# Antibody Fv substitutions against a Striga TF-B3 protein

The target is a TF-B3 domain-containing protein from Striga.

Target sequence: MPAPLKRFFTVISNPGSRTMRLPLGLVHEYMLLVPLQCTLTTREGRTYEVTIRGNGEWIAFDEGWADFVAAEDIKSEYYLWFDRNSLREFVVTVIEENAVERKPSFLLP

Starting Fv, numbered sequentially along each chain: VH: QITLKESGPTLVKPTQTLTLTCTFSGFSASKYDIQASWIRQPPGKALEWLASIYEDDEKDYNPSLKSRLTVTKDTSKNQVVLTMTNMDPVDTATYYCARIQRRYLDYWGQGTLVTVSS VL: DIQMTQSPSSLSTSVGDRVTITCRASQDVTKYLAWYQQKPGKAPKLLIYDATKLQSGVASRFSGSGSGTDFTFTISSLQPEDVATYFCQQSRRSSDTFGQGTKLEIK

In silico complex, binder last:
Amino acid sequence: MPAPLKRFFTVISNPGSRTMRLPLGLVHEYMLLVPLQCTLTTREGRTYEVTIRGNGEWIAFDEGWADFVAAEDIKSEYYLWFDRNSLREFVVTVIEENAVERKPSFLLP
Amino acid sequence: QITLKESGPTLVKPTQTLTLTCTFSGFSASKYDIQASWIRQPPGKALEWLASIYEDDEKDYNPSLKSRLTVTKDTSKNQVVLTMTNMDPVDTATYYCARIQRRYLDYWGQGTLVTVSS
Amino acid sequence: DIQMTQSPSSLSTSVGDRVTITCRASQDVTKYLAWYQQKPGKAPKLLIYDATKLQSGVASRFSGSGSGTDFTFTISSLQPEDVATYFCQQSRRSSDTFGQGTKLEIK
């Protein structure tokens, strides 16, 4: 059985950012693959296309990132937890500023 | 309710260095890191993007002007600073700063006219 | 670099008319295209982002369409206050670039 891909999380400081830097510990996994088309999928199953870009010393979500943040109404001080199903497929858990996972949007009136 | 205001000299001699400051007000930069672009417009001409600075201090510069431009920020003062070296009369323009929201410039300063003349 | 070419460079039309301005990118910019309005002596104002989306507080007579390399900005019924210069801007590449502008006047 192959080992699971490492998970990571981040804290959103500015929801108006164009990009989001990925942890430096992931650079070696992606540096020869960028630019790489990827998907973000929420725990409710909403899917977003994003691109990973880098310049050899860092990698970031670039195209599609701002769309995801806007569509999911991600706010400052939210936490995002990323589980990777592959190098290109990320499952994102949205955790609000109170450290509790956001209710699925299909349950809201 | 956010406002931006450009400040700096309005007259510069050829070869001198221009330093412009953009001050954000009505919005606390301590809550969000500042993201801004500098754009200029020669009288009667098109807008020309100069430089951008992002929340993580990443910077982008217009390639044709990159050797002459430096952009920095001071979040404690809610300021972004543009420095442009070796000014020439062709650099006479109105200089704007603008806030970057995601990928677009949603708030602009009023602009400051900089004249480069002997 | 991506070159943005606007057409026409100037336009004179009557109140109530439909106005169409086009913008062409030299390379694919997907949806990352904005439209700005600049009235004389004023700074530009963002009207349309992501090619088609109306910025908050902007009148519904303004609209945008297109993707890739060809984009269109439309004023459905020209009003006197719409006299301005209009600019497109691509934001896909790190070097943001503007079109040369379209000056709109009323006959």

All structures and binding effects here are model predictions, not experimental findings.

## 1. VL Y32->F

Problem: Were the binder to carry VL Y32->F, how would it fare relative to the starting baseline?

Solution: Likely worse. This CDR-L1 tyrosine rests against target E63 and hydrogen-bonds to the backbone of target G64. Phenylalanine keeps the ring but lacks the hydroxyl, so that bond probably matters, though the mutant cannot be placed reliably on the target. The tyrosine stays.

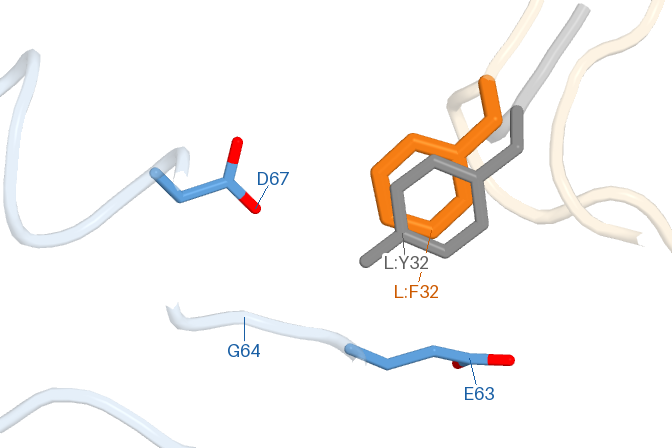
VL Y32->F, with the old side chain gray, the new one orange, and target E63, G64 and D67 blue. Only one of the repeated predictions is pictured each time, with dashes for its possible hydrogen bonds; the text goes by what most predictions agree on, which may be fewer bonds.

## 2. VH Y32->N

Problem: Which direction does binding move with VH Y32->N?

Solution: Nowhere; predicted binding stays about flat. In CDR-H1, the tyrosine lies against target loop residues S13, N14, P15 and S76, whereas asparagine makes no lasting contact. The salt bridge from VH E58 to target R53 also disappears. The contacts do not explain why these losses are tolerated. The baseline stands.

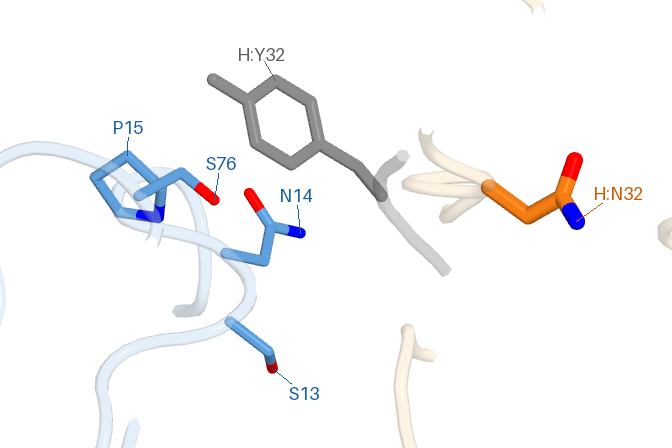
VH Y32->N beside target S13, N14, P15 and S76.

## 3. VH R103->K

Problem: Would the VH R103->K mutant be a stronger or a weaker candidate for binding?

Solution: Weaker, the prediction suggests. This CDR-H3 arginine forms a salt bridge with target D62 while pressing against the like-charged target R18. The mutant's placement is uncertain, but lysine may keep the repulsion while pairing less well with the carboxylate. It is not retained.

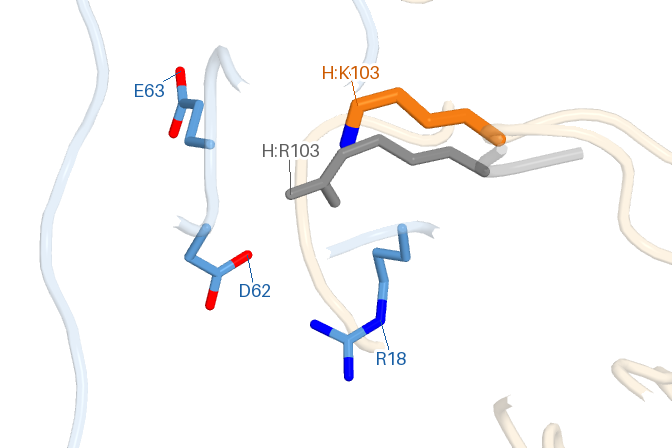
VH R103->K near target R18, D62 and E63.

## 4. VL R92->Y

Problem: Is the VL R92->Y mutant a weaker or stronger partner for the target?

Solution: Weaker, as modelled. The CDR-L3 arginine lies along target E63 and forms a salt bridge with it. No dependable complex emerges with tyrosine, so losing the charge pair is a plausible cause but only an inference. Arginine stays.

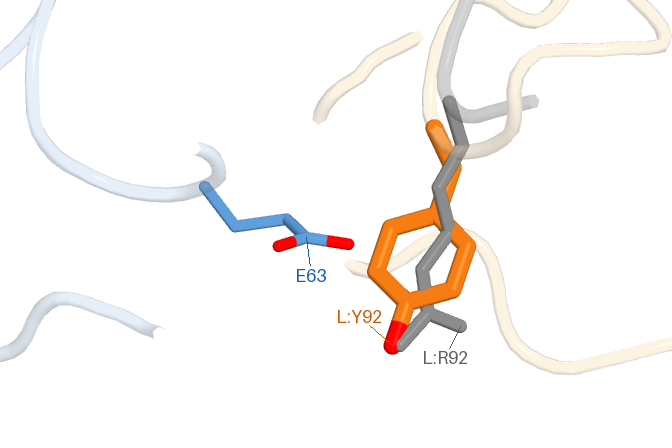
VL R92->Y next to target E63.

## 5. VH R102->M

Problem: With VH R102->M, does the binder become less sticky toward the target?

Solution: No, it is predicted to be about equally sticky. At this CDR-H3 position, methionine preserves the backbone-to-backbone hydrogen bond with target G16 and the packing against G16 and A66, but loses touch with A70. Salt bridges appear from VL R93 to target E63 and from VL D96 to target R18. A long, flexible side chain seems sufficient in this baseline, which stays unchanged.

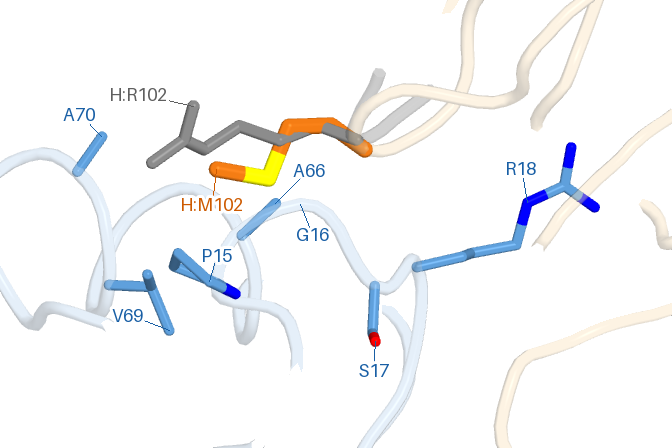
VH R102->M with target residues including G16, A66 and A70.

## 6. VH Y32->S

Problem: Briefly: VH Y32->S and binding?

Solution: It impairs predicted binding. Serine is probably too small to cover target S13, N14, P15 and S76 as tyrosine does, and the mutant has no trustworthy docked position. Yet asparagine gives up those contacts without a penalty, so lost packing cannot be the whole explanation. Tyrosine remains.

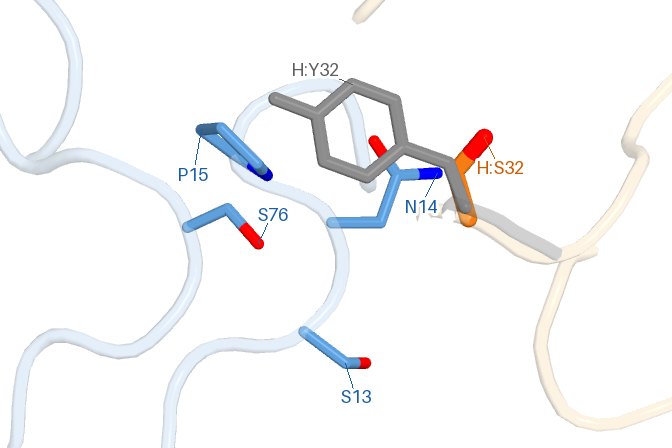
VH Y32->S beside target S13, N14, P15 and S76.

## 7. VH R103->Y

Problem: Were the binder to carry VH R103->Y, how would it fare relative to the baseline?

Solution: Far better, by prediction. Tyrosine gives up the salt bridge with target D62, but lies against target R18 without repelling it. It also reaches A66 and D67 in the target's helix and hydrogen-bonds to the G64 backbone, while the VL S91 backbone gains a bond to target R18. Charge relief and broader packing probably outweigh the lost bridge. This mutant becomes the baseline.

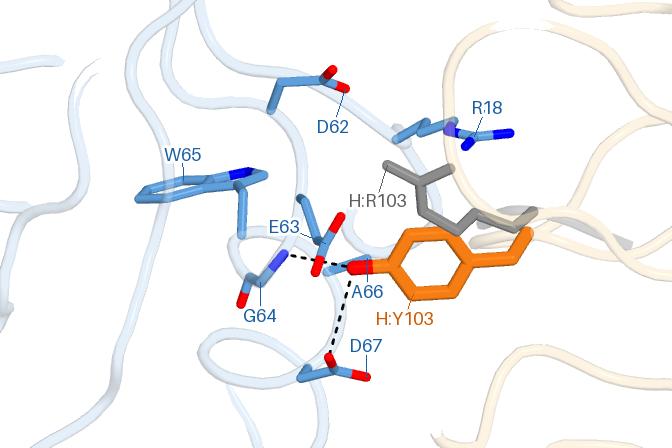
VH R103->Y among target R18, D62, G64, A66 and D67.

## 8. VL Y32->L

Problem: Which direction does binding move with VL Y32->L?

Solution: Steeply downward, in the prediction. In the new baseline, VL Y32 touches target E63 and hydrogen-bonds to target D67. Leucine offers neither a flat ring nor a hydrogen-bond donor, which probably suits this acidic patch poorly, although its own contacts cannot be assigned with confidence. It is dropped.

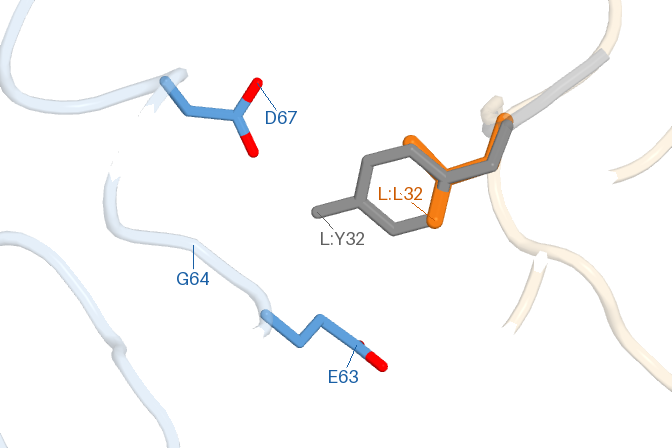
VL Y32->L laid onto the baseline's pose, with target E63, G64 and D67.

## 9. VL Y32->N

Problem: Would the VL Y32->N mutant be a stronger or a weaker candidate for binding?

Solution: Far weaker, as computed. Asparagine only grazes target D67 and loses the contact with E63. VH Y103 also loses its packing against target R18 and its bond to the G64 backbone, and VH Y32 leaves target P15. Polarity alone seems insufficient; the VL tyrosine may also support other interface residues. The baseline keeps it.

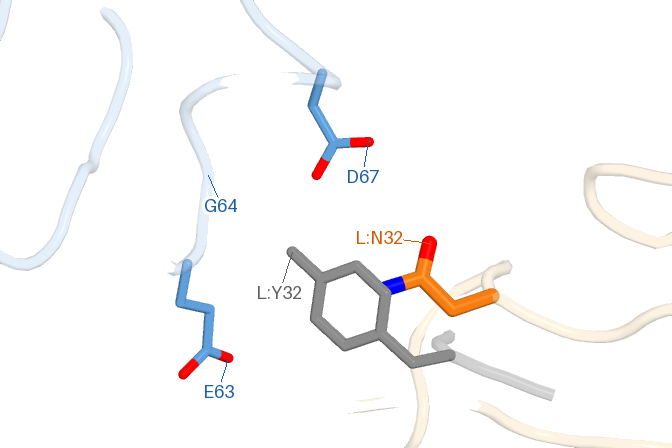
VL Y32->N near target E63, G64 and D67.

## 10. VH D56->Y

Problem: Is the VH D56->Y mutant a weaker or stronger partner for the target?

Solution: Apparently neither, in the model. The CDR-H2 aspartate hydrogen-bonds to target T19 and holds target R21 through a salt bridge, a backbone hydrogen bond and packing. Tyrosine keeps only the packing. Elsewhere, VH Y54 gains a bond to target R18, while VH Q35 loses its bond to that residue and VH Y103 leaves target D67. A ring against arginine may help offset the losses. Aspartate stays.

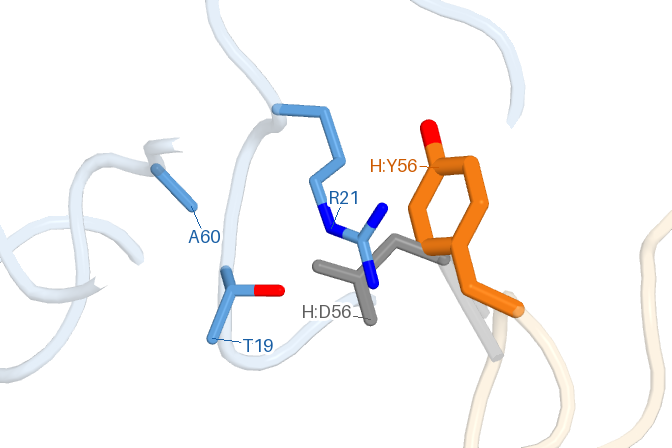
VH D56->Y with target T19, R21 and A60.

## 11. VH Q35->H

Problem: With VH Q35->H, does the binder become less sticky toward the target?

Solution: Yes, it is expected to be less sticky. This CDR-H1 glutamine hydrogen-bonds to the target backbone at G16 and R18; histidine instead leans on target N14 and S17. Despite new backbone bonds elsewhere, VH Y54 loses its packing with target R18 and VH D56 its salt bridge with target R21. The rigid ring may shift how the target loop sits. Glutamine stays.

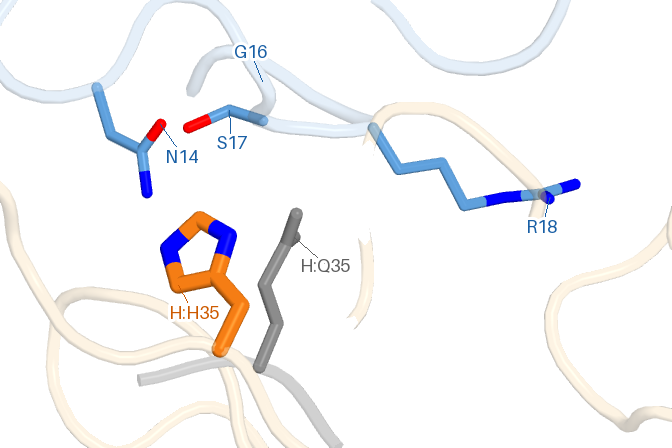
VH Q35->H beside target N14, G16, S17 and R18.

## 12. VH Y32->N

Problem: Briefly: VH Y32->N and binding, now with VH Y103 present?

Solution: Essentially no predicted effect. Asparagine again finds no stable partner, giving up the tyrosine's contacts with target S13, N14 and P15. That packing appears dispensable in both backgrounds, so a visible contact need not be an important one. The baseline is unchanged.

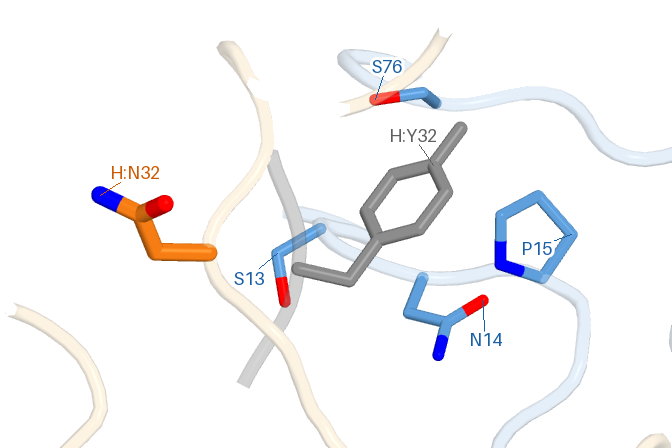
VH Y32->N near target S13, N14, P15 and S76.

## 13. VL S94->R

Problem: Were the binder to carry VL S94->R, how would it fare relative to the baseline?

Solution: Likely better, the model says. The CDR-L3 serine has no consistent contact with the target. Arginine reaches far enough to form a salt bridge with target D62 and lie against target R53, while VH R102 gains a bond to the target A66 backbone. These gains seem to outweigh the nearby positive charges of target R18 and R53. The substitution is carried forward.

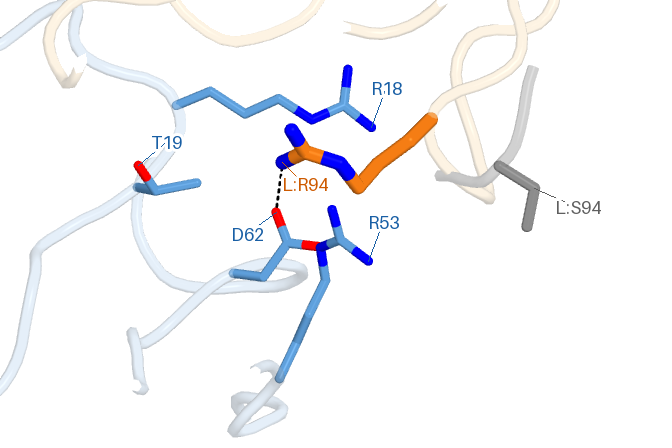
VL S94->R among target R18, T19, R53 and D62.

## 14. VH E55->D

Problem: Which direction does binding move with VH E55->D?

Solution: Upward, as predicted. The CDR-H2 glutamate hydrogen-bonds to target S17. Aspartate keeps that bond, nestles against S17 and adds a bond to target N14, although VH Q101 loses contact with target G16. The charge is the same, so the shorter side chain probably fits this polar loop better. It joins the baseline.

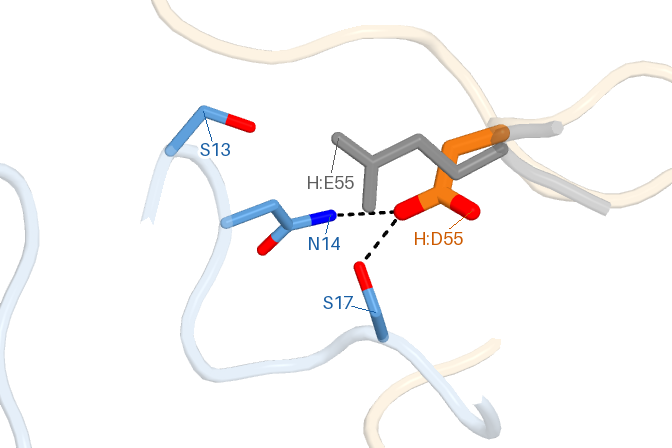
VH E55->D beside target S13, N14 and S17.

## 15. VH Q35->N

Problem: Would the VH Q35->N mutant be a stronger or a weaker candidate for binding?

Solution: Neither; it is modelled as about equivalent. The shorter amide loses the bond to the target G16 backbone and merely brushes target N14. VH D55 loses its packing with target S17, while VH D56 gains a bond to target T19, which may compensate. Glutamine remains, though its bond appears nonessential.

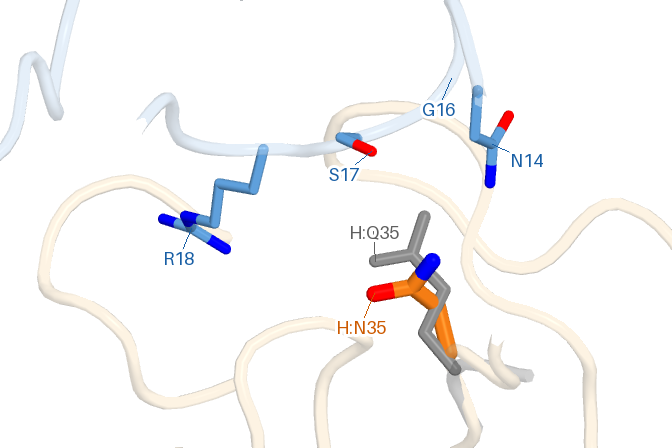
VH Q35->N with target N14, G16, S17 and R18.

## 16. VH R102->L

Problem: Is the VH R102->L mutant a weaker or stronger partner for the target?

Solution: Far weaker, by prediction. Leucine keeps the backbone bond to target G16 and still touches G16 and A66, but loses the A70 contact and arginine's bond to the A66 backbone. VH Y54 also parts from target R18. Since methionine is tolerated, leucine's shorter, branched shape may matter more than its lack of charge, though the baselines differ. Arginine stays.

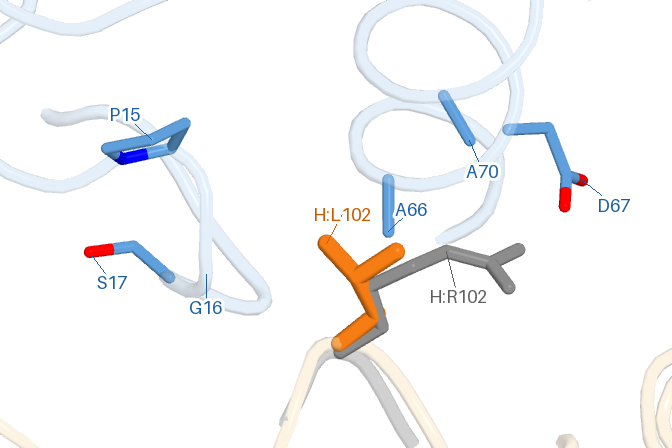
VH R102->L with target residues including G16, A66 and A70.

## 17. VH Q35->H

Problem: With VH Q35->H on the current baseline, does the binder become less sticky?

Solution: Yes, less sticky again in the model. Histidine trades glutamine's bond to the target G16 backbone for one to target N14. Asparagine loses the same backbone bond without a penalty, so the ring's bulk or shape is the likelier problem. The baseline stands.

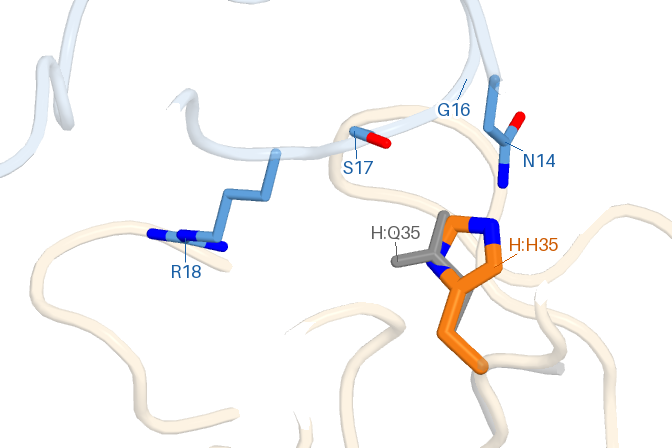
VH Q35->H near target N14, G16, S17 and R18.

## 18. VL R94->Y

Problem: Briefly: VL R94->Y and binding?

Solution: It impairs computed binding. Tyrosine touches target R18, R53 and D62, hydrogen-bonds to D62 and avoids arginine's like-charge neighbours, while VH Q101 regains target G16. These gains apparently cannot replace the salt bridge to target D62. Arginine is kept.

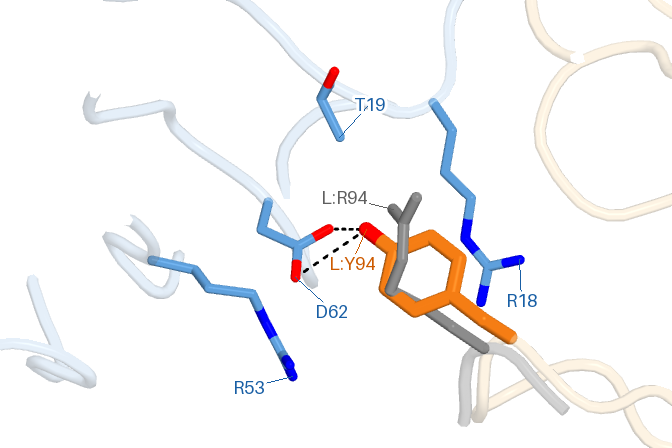
VL R94->Y among target R18, T19, R53 and D62.

## What this target wants from a binder

The best design combines VH E55->D, VH R103->Y and VL S94->R. It is predicted to bind far better than the start, with a confidently modelled interface.

Final sequence: VH: QITLKESGPTLVKPTQTLTLTCTFSGFSASKYDIQASWIRQPPGKALEWLASIYDDDEKDYNPSLKSRLTVTKDTSKNQVVLTMTNMDPVDTATYYCARIQRYYLDYWGQGTLVTVSS VL: DIQMTQSPSSLSTSVGDRVTITCRASQDVTKYLAWYQQKPGKAPKLLIYDATKLQSGVASRFSGSGSGTDFTFTISSLQPEDVATYFCQQSRRRSDTFGQGTKLEIK

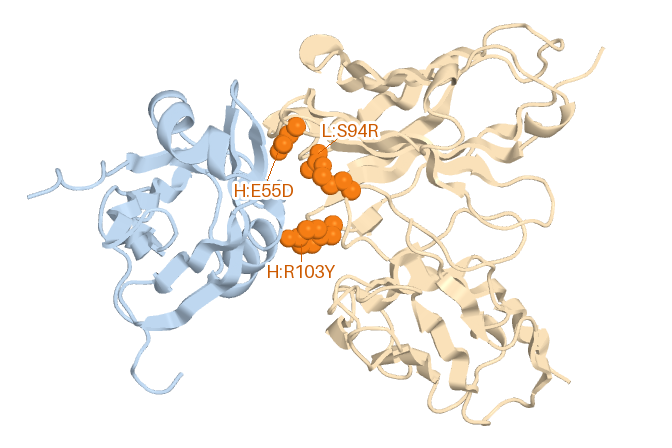
The final complex, with the target pale blue, the binder pale orange and the side chains that differ from the start as orange spheres.

The predictions favor tyrosines at VH 103 and VL 32, where ring packing and hydrogen bonds engage the target's E63 to D67 stretch. They favor arginines at VL 92 and VL 94, paired with target E63 and D62. Along the target's N14 to S17 loop, they prefer a short aspartate at VH 55, an amide at VH 35, and a long, flexible side chain at VH 102, where arginine also bonds to the target helix. VH 56 accepts tyrosine, and VH 32 accepts asparagine but not serine.

The predictions disfavor a positive charge at VH 103 against target R18, leucine at VH 102, histidine at VH 35, and phenylalanine, leucine or asparagine at VL 32. Placement appears to decide the value of a charge: exchanging arginine for tyrosine greatly helps predicted binding at VH 103 but hurts it at VL 92 and VL 94.